# Fitting a minibinder to ribosome-binding factor A

The binder covered a surface of ribosome-binding factor A, from the Bacteroidota/Chlorobiota group, made up of β-strands, their adjoining loops and helices from both ends of the chain. This surface mixed exposed hydrophobic side chains with polar groups and accessible backbone. The 73-residue minibinder met it with its first helix, its third helix and a loop region.

Target sequence: MGVLQEKISKLIQQELSMLFQKDEHYWFEGTMVSVSVVRVTADLSLAKVYISAFGKKKPQEILDILNEHVHEVRFALGNRIKNKVRKIPELRFYIDDSLEYAQKIDELLKN

Starting binder sequence: SIKEALKKMRRALRSGNKEEFKKAYKELVKELAKLGFSVSAFEIPVEKMSMDELKQLFRFMARIVLAYIIFNQ

All structures and changes in binding described here were computed from predicted interfaces, not measured. Each design was made from, and compared with, the best binder so far, called the parent sequence.

## The first helix and the loop

Arginine in place of Lys7, in the binder's first helix, was predicted to be neutral. Both side chains lay against the target's Leu109 and Asn111, and a hydrogen bond simply moved from the backbone of Asn111 to that of Leu109. One long, positively charged residue apparently served as well as the other.

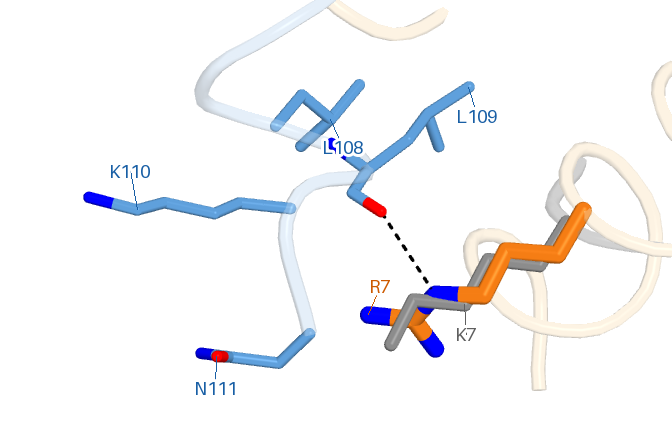
Arginine in place of Lys7 near target Leu109 and Asn111, with the old side chain gray, the new one orange and target residues blue. Dashes in these pictures mark polar contacts in a single prediction; the text goes by what most predictions agree on, which may be fewer bonds.

Glutamine in place of Arg10, together with proline in place of Ala41 in the loop, was also predicted to be neutral. Gln10 still touched the target's Leu109 but lacked arginine's hydrogen bond to its backbone. The loop loosened from the target's Gln21 while gaining contact with Gly30, Thr31 and Met32, perhaps an even trade.

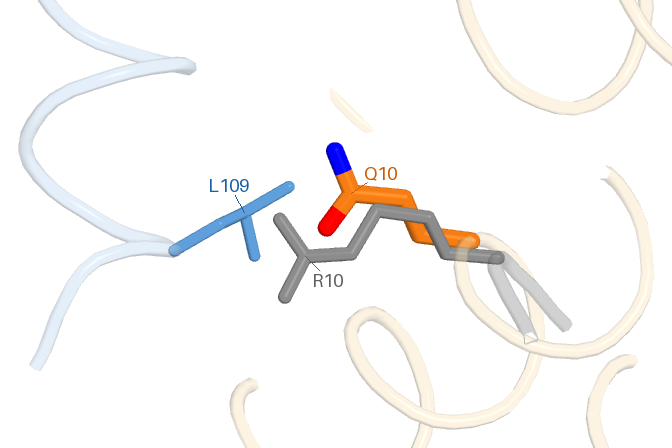
Glutamine in place of Arg10, beside target Leu109.

A design with phenylalanine in place of Arg10 and leucine in place of Phe37 was predicted to be neutral. The new ring rested on the target's Leu109 without a hydrogen bond, and Leu37 gave up the contact with target Gln21. Neither lost interaction seemed essential.

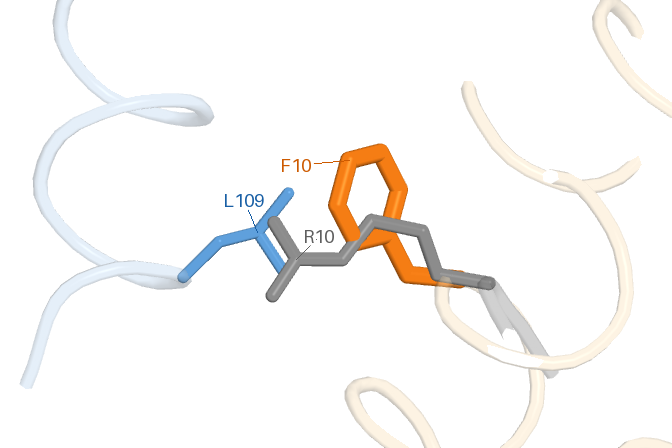
Phenylalanine in place of Arg10, next to target Leu109.

## Contacts with the target's helices

Leucine in place of Phe71, near the end of the third helix, was predicted to be beneficial. The phenylalanine had lain against the target's Lys10 and Gln14; leucine kept both and added Gln13. A smaller, branched side chain may have nestled among the hydrocarbon stems of these polar residues better than a flat ring. This design became the parent sequence.

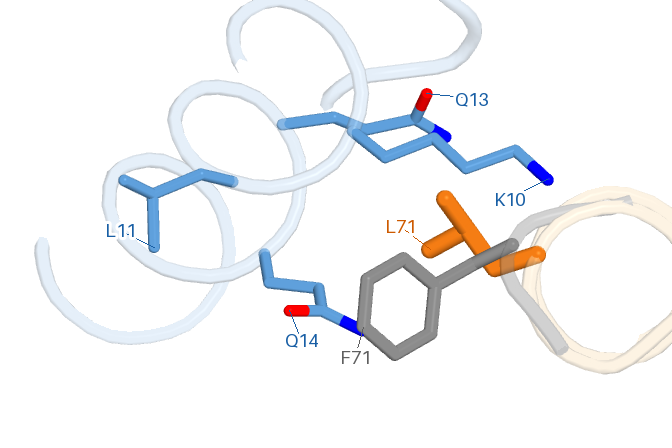
Leucine in place of Phe71, with target Lys10, Gln13 and Gln14.

Combining leucine in place of Phe58 with methionine in place of Leu66 was predicted to be neutral. Leu58 only grazed the target's Leu109, where the ring had made firm contact, while the flexible Met66 reached target Leu108 as well as Tyr101 and Lys104. These shifts in hydrophobic contact may have balanced.

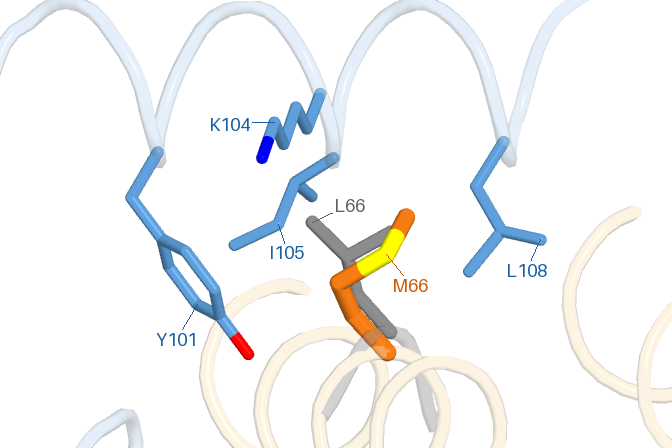
Methionine in place of Leu66, among target Tyr101, Lys104, Ile105 and Leu108.

Glutamate in place of Arg10 with isoleucine in place of Phe42 was likewise predicted to be neutral. Glu10 lost the hydrogen bond and most of the contact with the target's Leu109. In the loop, Ile42 kept target Met32 and added Gly30 and Thr31, which might have compensated.

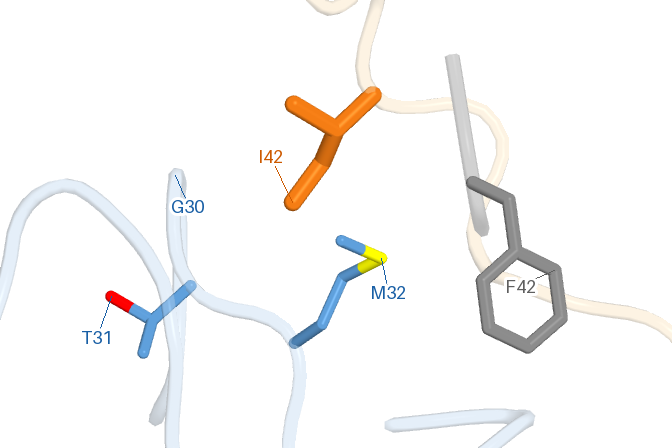
Isoleucine in place of Phe42 near target Gly30, Thr31 and Met32, with the old binder laid onto the new pose.

Tryptophan in place of Leu6 and threonine in place of Lys7 were together predicted to be deleterious. Both original residues had leaned on the target's Leu109, and the new design could not be placed on the target with confidence. The bulky indole may have crowded the site, or the β-branched threonine may have suited the helix poorly, but there was no reliable structure to decide.

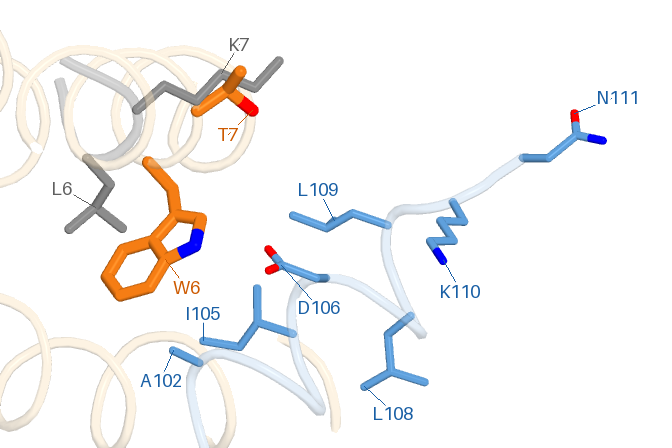
Tryptophan in place of Leu6 and threonine in place of Lys7, with target residues including Ile105, Leu108 and Leu109.

## The third helix and the target's strands

Lysine in place of Gln56, paired with isoleucine in place of Leu57, was predicted to be deleterious. Both positions still met the target's Phe54, but the binder's Met49 left that ring and its Ser38 lost a backbone hydrogen bond to target Gln21. The pair may have disturbed the fit around Phe54.

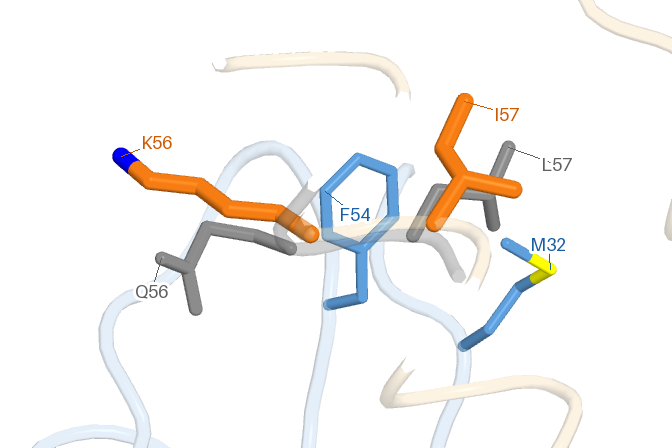
Lysine in place of Gln56 and isoleucine in place of Leu57, near target Met32 and Phe54.

The design carrying lysine in place of Ser40 and glutamine in place of Ile70 was predicted to be beneficial. Position 40 had no lasting target contact before or after. Ile70 had brushed the target's Lys10, and Gln70 brushed both Lys10 and Ser36. Glutamine may have suited these polar surroundings, but such faint contacts did not explain the gain. Both replacements entered the parent sequence.

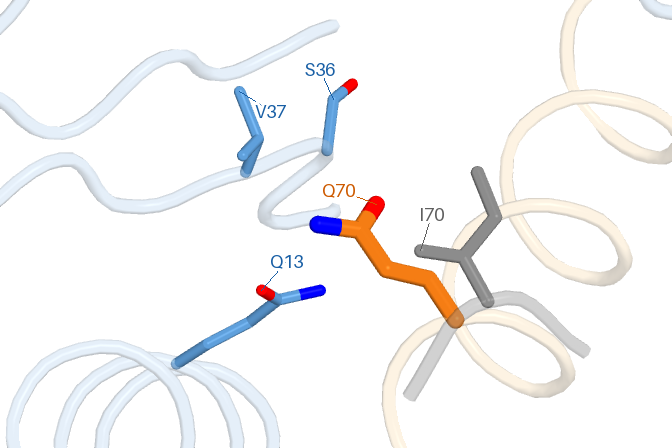
Glutamine in place of Ile70, with target Gln13, Ser36 and Val37.

Leucine in place of Phe42 with valine in place of Arg63 was predicted to be deleterious. Leu42 lost touch with the target's Met32. Arg63 had hydrogen-bonded to the backbone of target Asp96, which the short, nonpolar valine could not do, although it contacted target Ser36 and Tyr101. A backbone hydrogen bond to Tyr101 also disappeared, as did contact between the binder's Ile64 and target Ser34. Since position 42 had accepted isoleucine, removing the arginine was the likelier cause, though it was not tested alone.

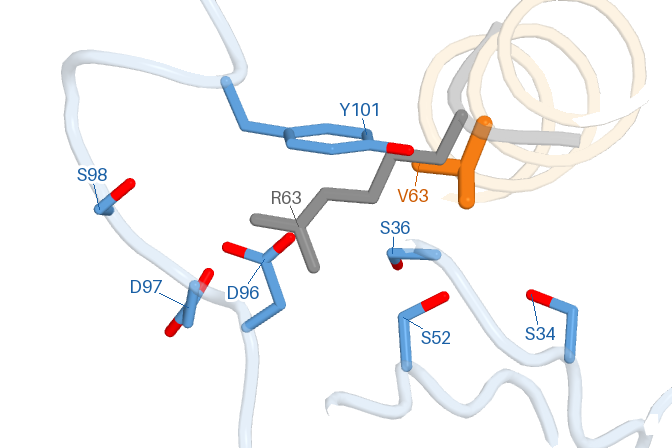
Valine in place of Arg63, with target Ser36, Asp96 and Tyr101.

On its own, serine in place of Ala67 was predicted to be neutral. Alanine had sat against the target's Ser36, and the added hydroxyl formed a hydrogen bond to that residue's backbone. The bond may only have repaid the cost of taking the hydroxyl out of water.

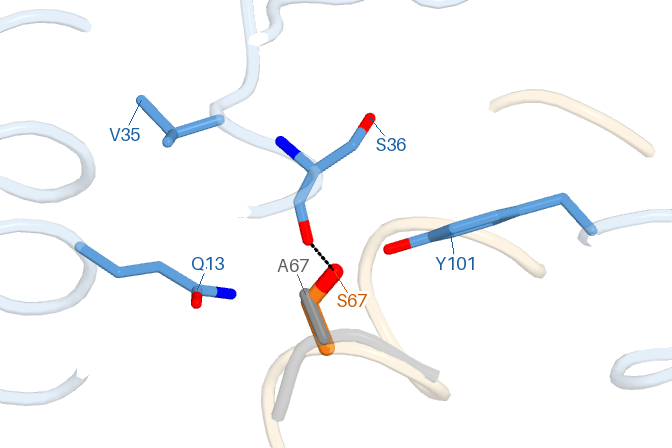
Serine in place of Ala67, beside target Val35 and Ser36.

Methionine in place of Ile2 and histidine in place of Ile64 were jointly predicted to be beneficial. Position 2 stayed clear of the target. Ile64 had merely pressed against the target's Ser34, whereas His64 both pressed against it and hydrogen-bonded to it, and the binder's Leu57 gained contact with target Met32. Giving the serine a polar partner was a plausible, though unisolated, source of the gain. Both replacements were carried forward.

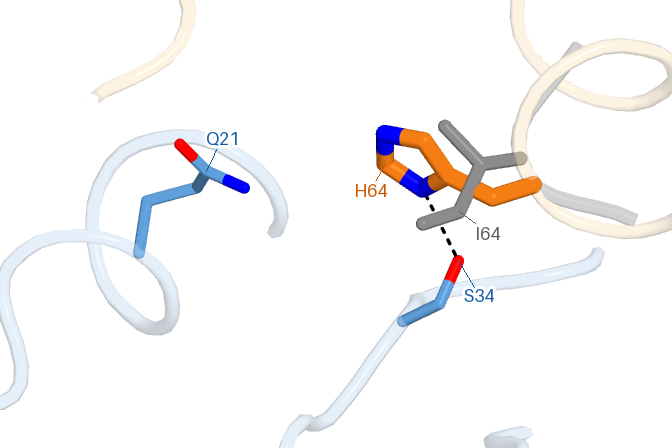
Histidine in place of Ile64, with target Gln21 and Ser34.

## The loop and the central interface

Asparagine in place of Ala41, along with serine in place of Phe42, was predicted to be beneficial. In the parent sequence both positions had touched the target's Gln21. Asn41 instead lay against target Gly30 and Thr31 and hydrogen-bonded to the Thr31 backbone, while Ser42 only skimmed Met32. Nearby, the binder's Phe37 moved from target Gln21 to Ser17, its Val39 met Met32, and its Lys40 bonded to the backbone of Lys22. The loop seemed to have resettled where its polar side chains could reach target backbone, and this design became the parent sequence.

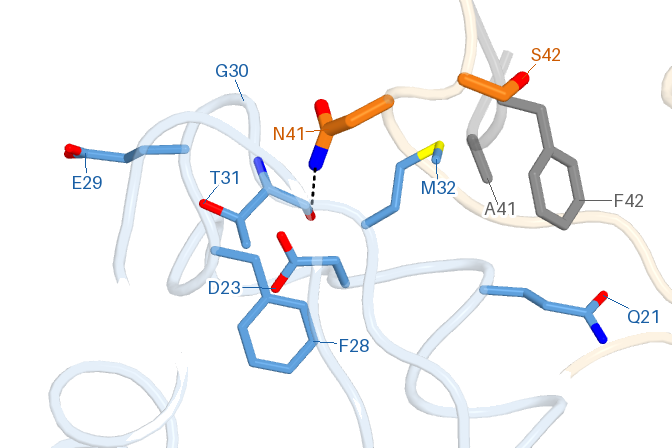
Asparagine in place of Ala41 and serine in place of Phe42, with target Gln21, Gly30, Thr31 and Met32.

Tryptophan in place of Phe60 with valine in place of Ala67 was predicted to be strongly deleterious. Phe60 had spanned the target's Met32, Val33, Ser34, Ser52, Ala53 and Phe54, and Ala67 had sat against target Ser36. No dependable binding arrangement emerged for the new design. Both replacements added bulk, so crowding at either site was a possible cause.

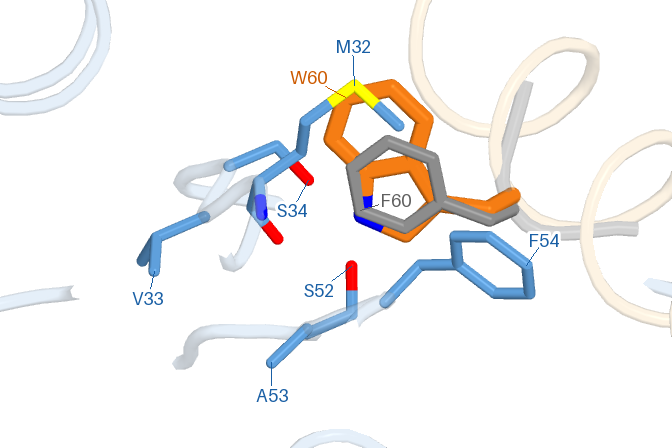
Tryptophan in place of Phe60, with target Met32 to Ser34 and Ser52 to Phe54.

Glutamine in place of Leu57 with leucine in place of Phe60 was also predicted to be strongly deleterious. Gln57 traded contact with the target's Phe54 for a hydrogen bond to the backbone of its Gly55. Leu60 reached only target Phe54 and Pro59, leaving most of the patch that the ring had covered. The binder shifted and lost contacts with target Ser17, Lys22 and Leu108, suggesting that the original hydrophobic pair had helped hold it in position.

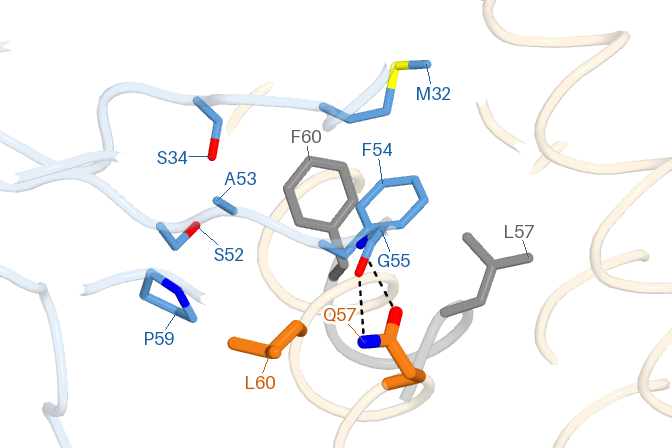
Leucine in place of Phe60 and glutamine in place of Leu57, with target Met32, Phe54, Gly55 and Pro59.

## Polar contacts and the rim of the interface

Arginine in place of Lys7 and serine in place of Ala67, now combined, were predicted to be neutral. Arg7 touched the target's Asn111 as well as Leu109, and Ser67 rested on target Ser36 without a hydrogen bond. The binder's Arg63 switched its hydrogen bond from the backbone of target Asp96 to that of Ser36, so its exact partner appeared negotiable.

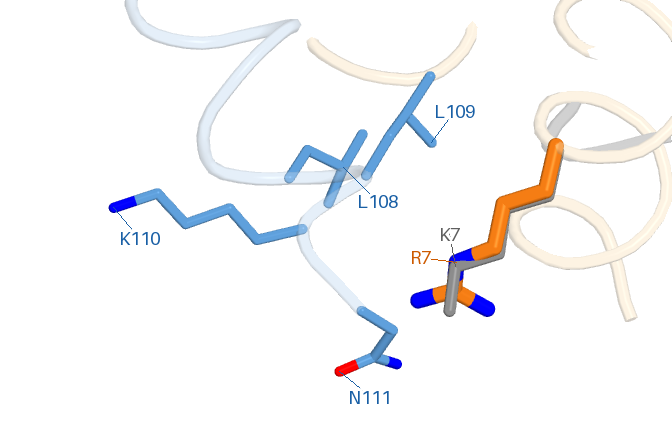
Arginine in place of Lys7, with target Leu108 to Asn111.

Glutamate in place of Arg10 with glutamine in place of His64 was predicted to be strongly deleterious. Glu10 touched the target's Leu109 without bonding to its backbone. Gln64 kept the hydrogen bond to target Ser34 but lost the ring's close packing. The binder's Arg63 also lost its bond to the backbone of target Asp96, and its Ile69 left target Leu108. Because Glu10 had been tolerated in an earlier pairing, losing the histidine ring was the likelier cause.

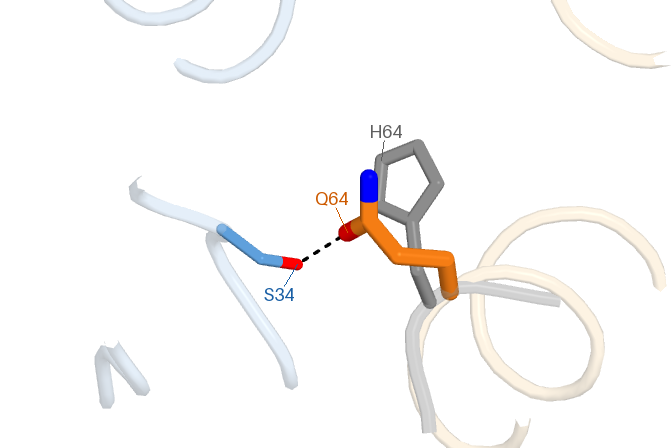
Glutamine in place of His64, beside target Ser34.

Proline in place of Val39 was predicted to be neutral. Like valine, it lay against the target's Met32, which the binder's Met61 now touched too. The loop apparently accepted either compact, nonpolar residue.

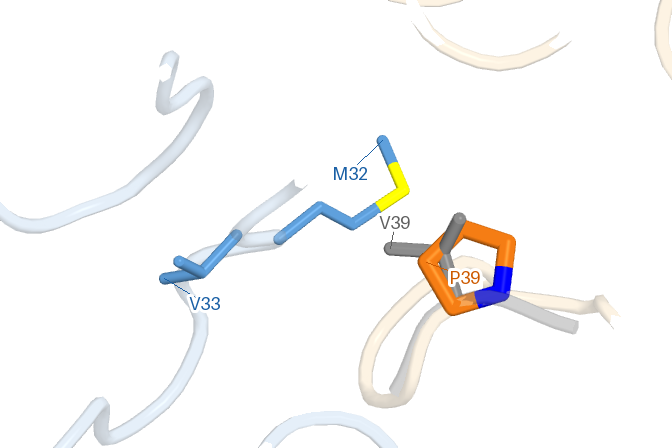
Proline in place of Val39, with target Met32 and Val33.

Together, arginine in place of Lys7 and proline in place of Val39 were again predicted to be neutral. Arg7 added a hydrogen bond to the backbone of the target's Leu109 and a contact with its Asn111, while Pro39 stayed on target Met32. Further contacts appeared with target Gln21, Met32 and Ile105, yet a longer set of contacts brought no clear computed gain.

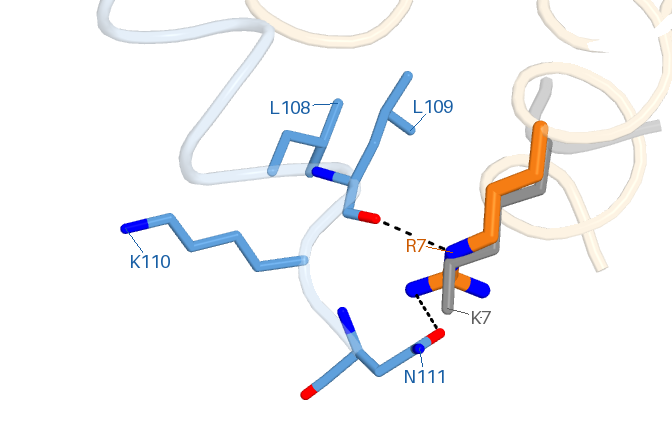
Arginine in place of Lys7, near target Leu109 and Asn111.

## The interface as a whole

The best design carried Met2, Lys40, Asn41, Ser42, His64, Gln70 and Leu71. It was predicted to be far better than the starting binder, and its interface was modelled with confidence.

Final binder sequence: SMKEALKKMRRALRSGNKEEFKKAYKELVKELAKLGFSVKNSEIPVEKMSMDELKQLFRFMARHVLAYIQLNQ

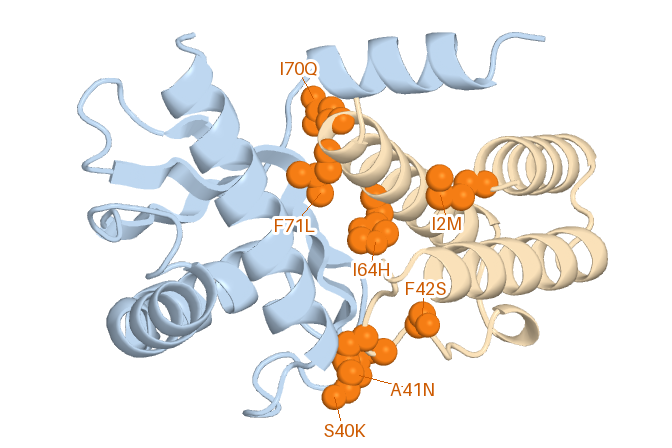
The final complex, with the target pale blue, the binder pale orange and side chains that differ from the start as orange spheres.

The predictions favored a binder centered on the target's strands, with Phe60 spanning the patch from target Met32 to Phe54 and the binder's Met49, Gln56 and Leu57 surrounding Phe54. Beside this core they favored a ring capable of hydrogen bonding, His64, against target Ser34; a long, positive Arg63 near target Asp96; and a small alanine or serine at position 67.

Toward the edges, the predictions favored leucine over phenylalanine at binder position 71, and polar loop residues, Lys40 and Asn41, reaching the backbone of target Lys22 and Thr31. The target's Ile105, Leu108 and Leu109 were covered by hydrophobic residues, including the binder's Leu6, Phe58, Leu66 and Ile69, while binder positions 10 and 42 tolerated varied chemistry.

The changes to avoid, all tested only in pairs, were resizing Phe60, removing Arg63 or His64, altering Gln56 and Leu57, and combining tryptophan at position 6 with threonine at position 7. Extra hydrogen bonds alone offered no predicted advantage; they seemed most useful where close packing accompanied them.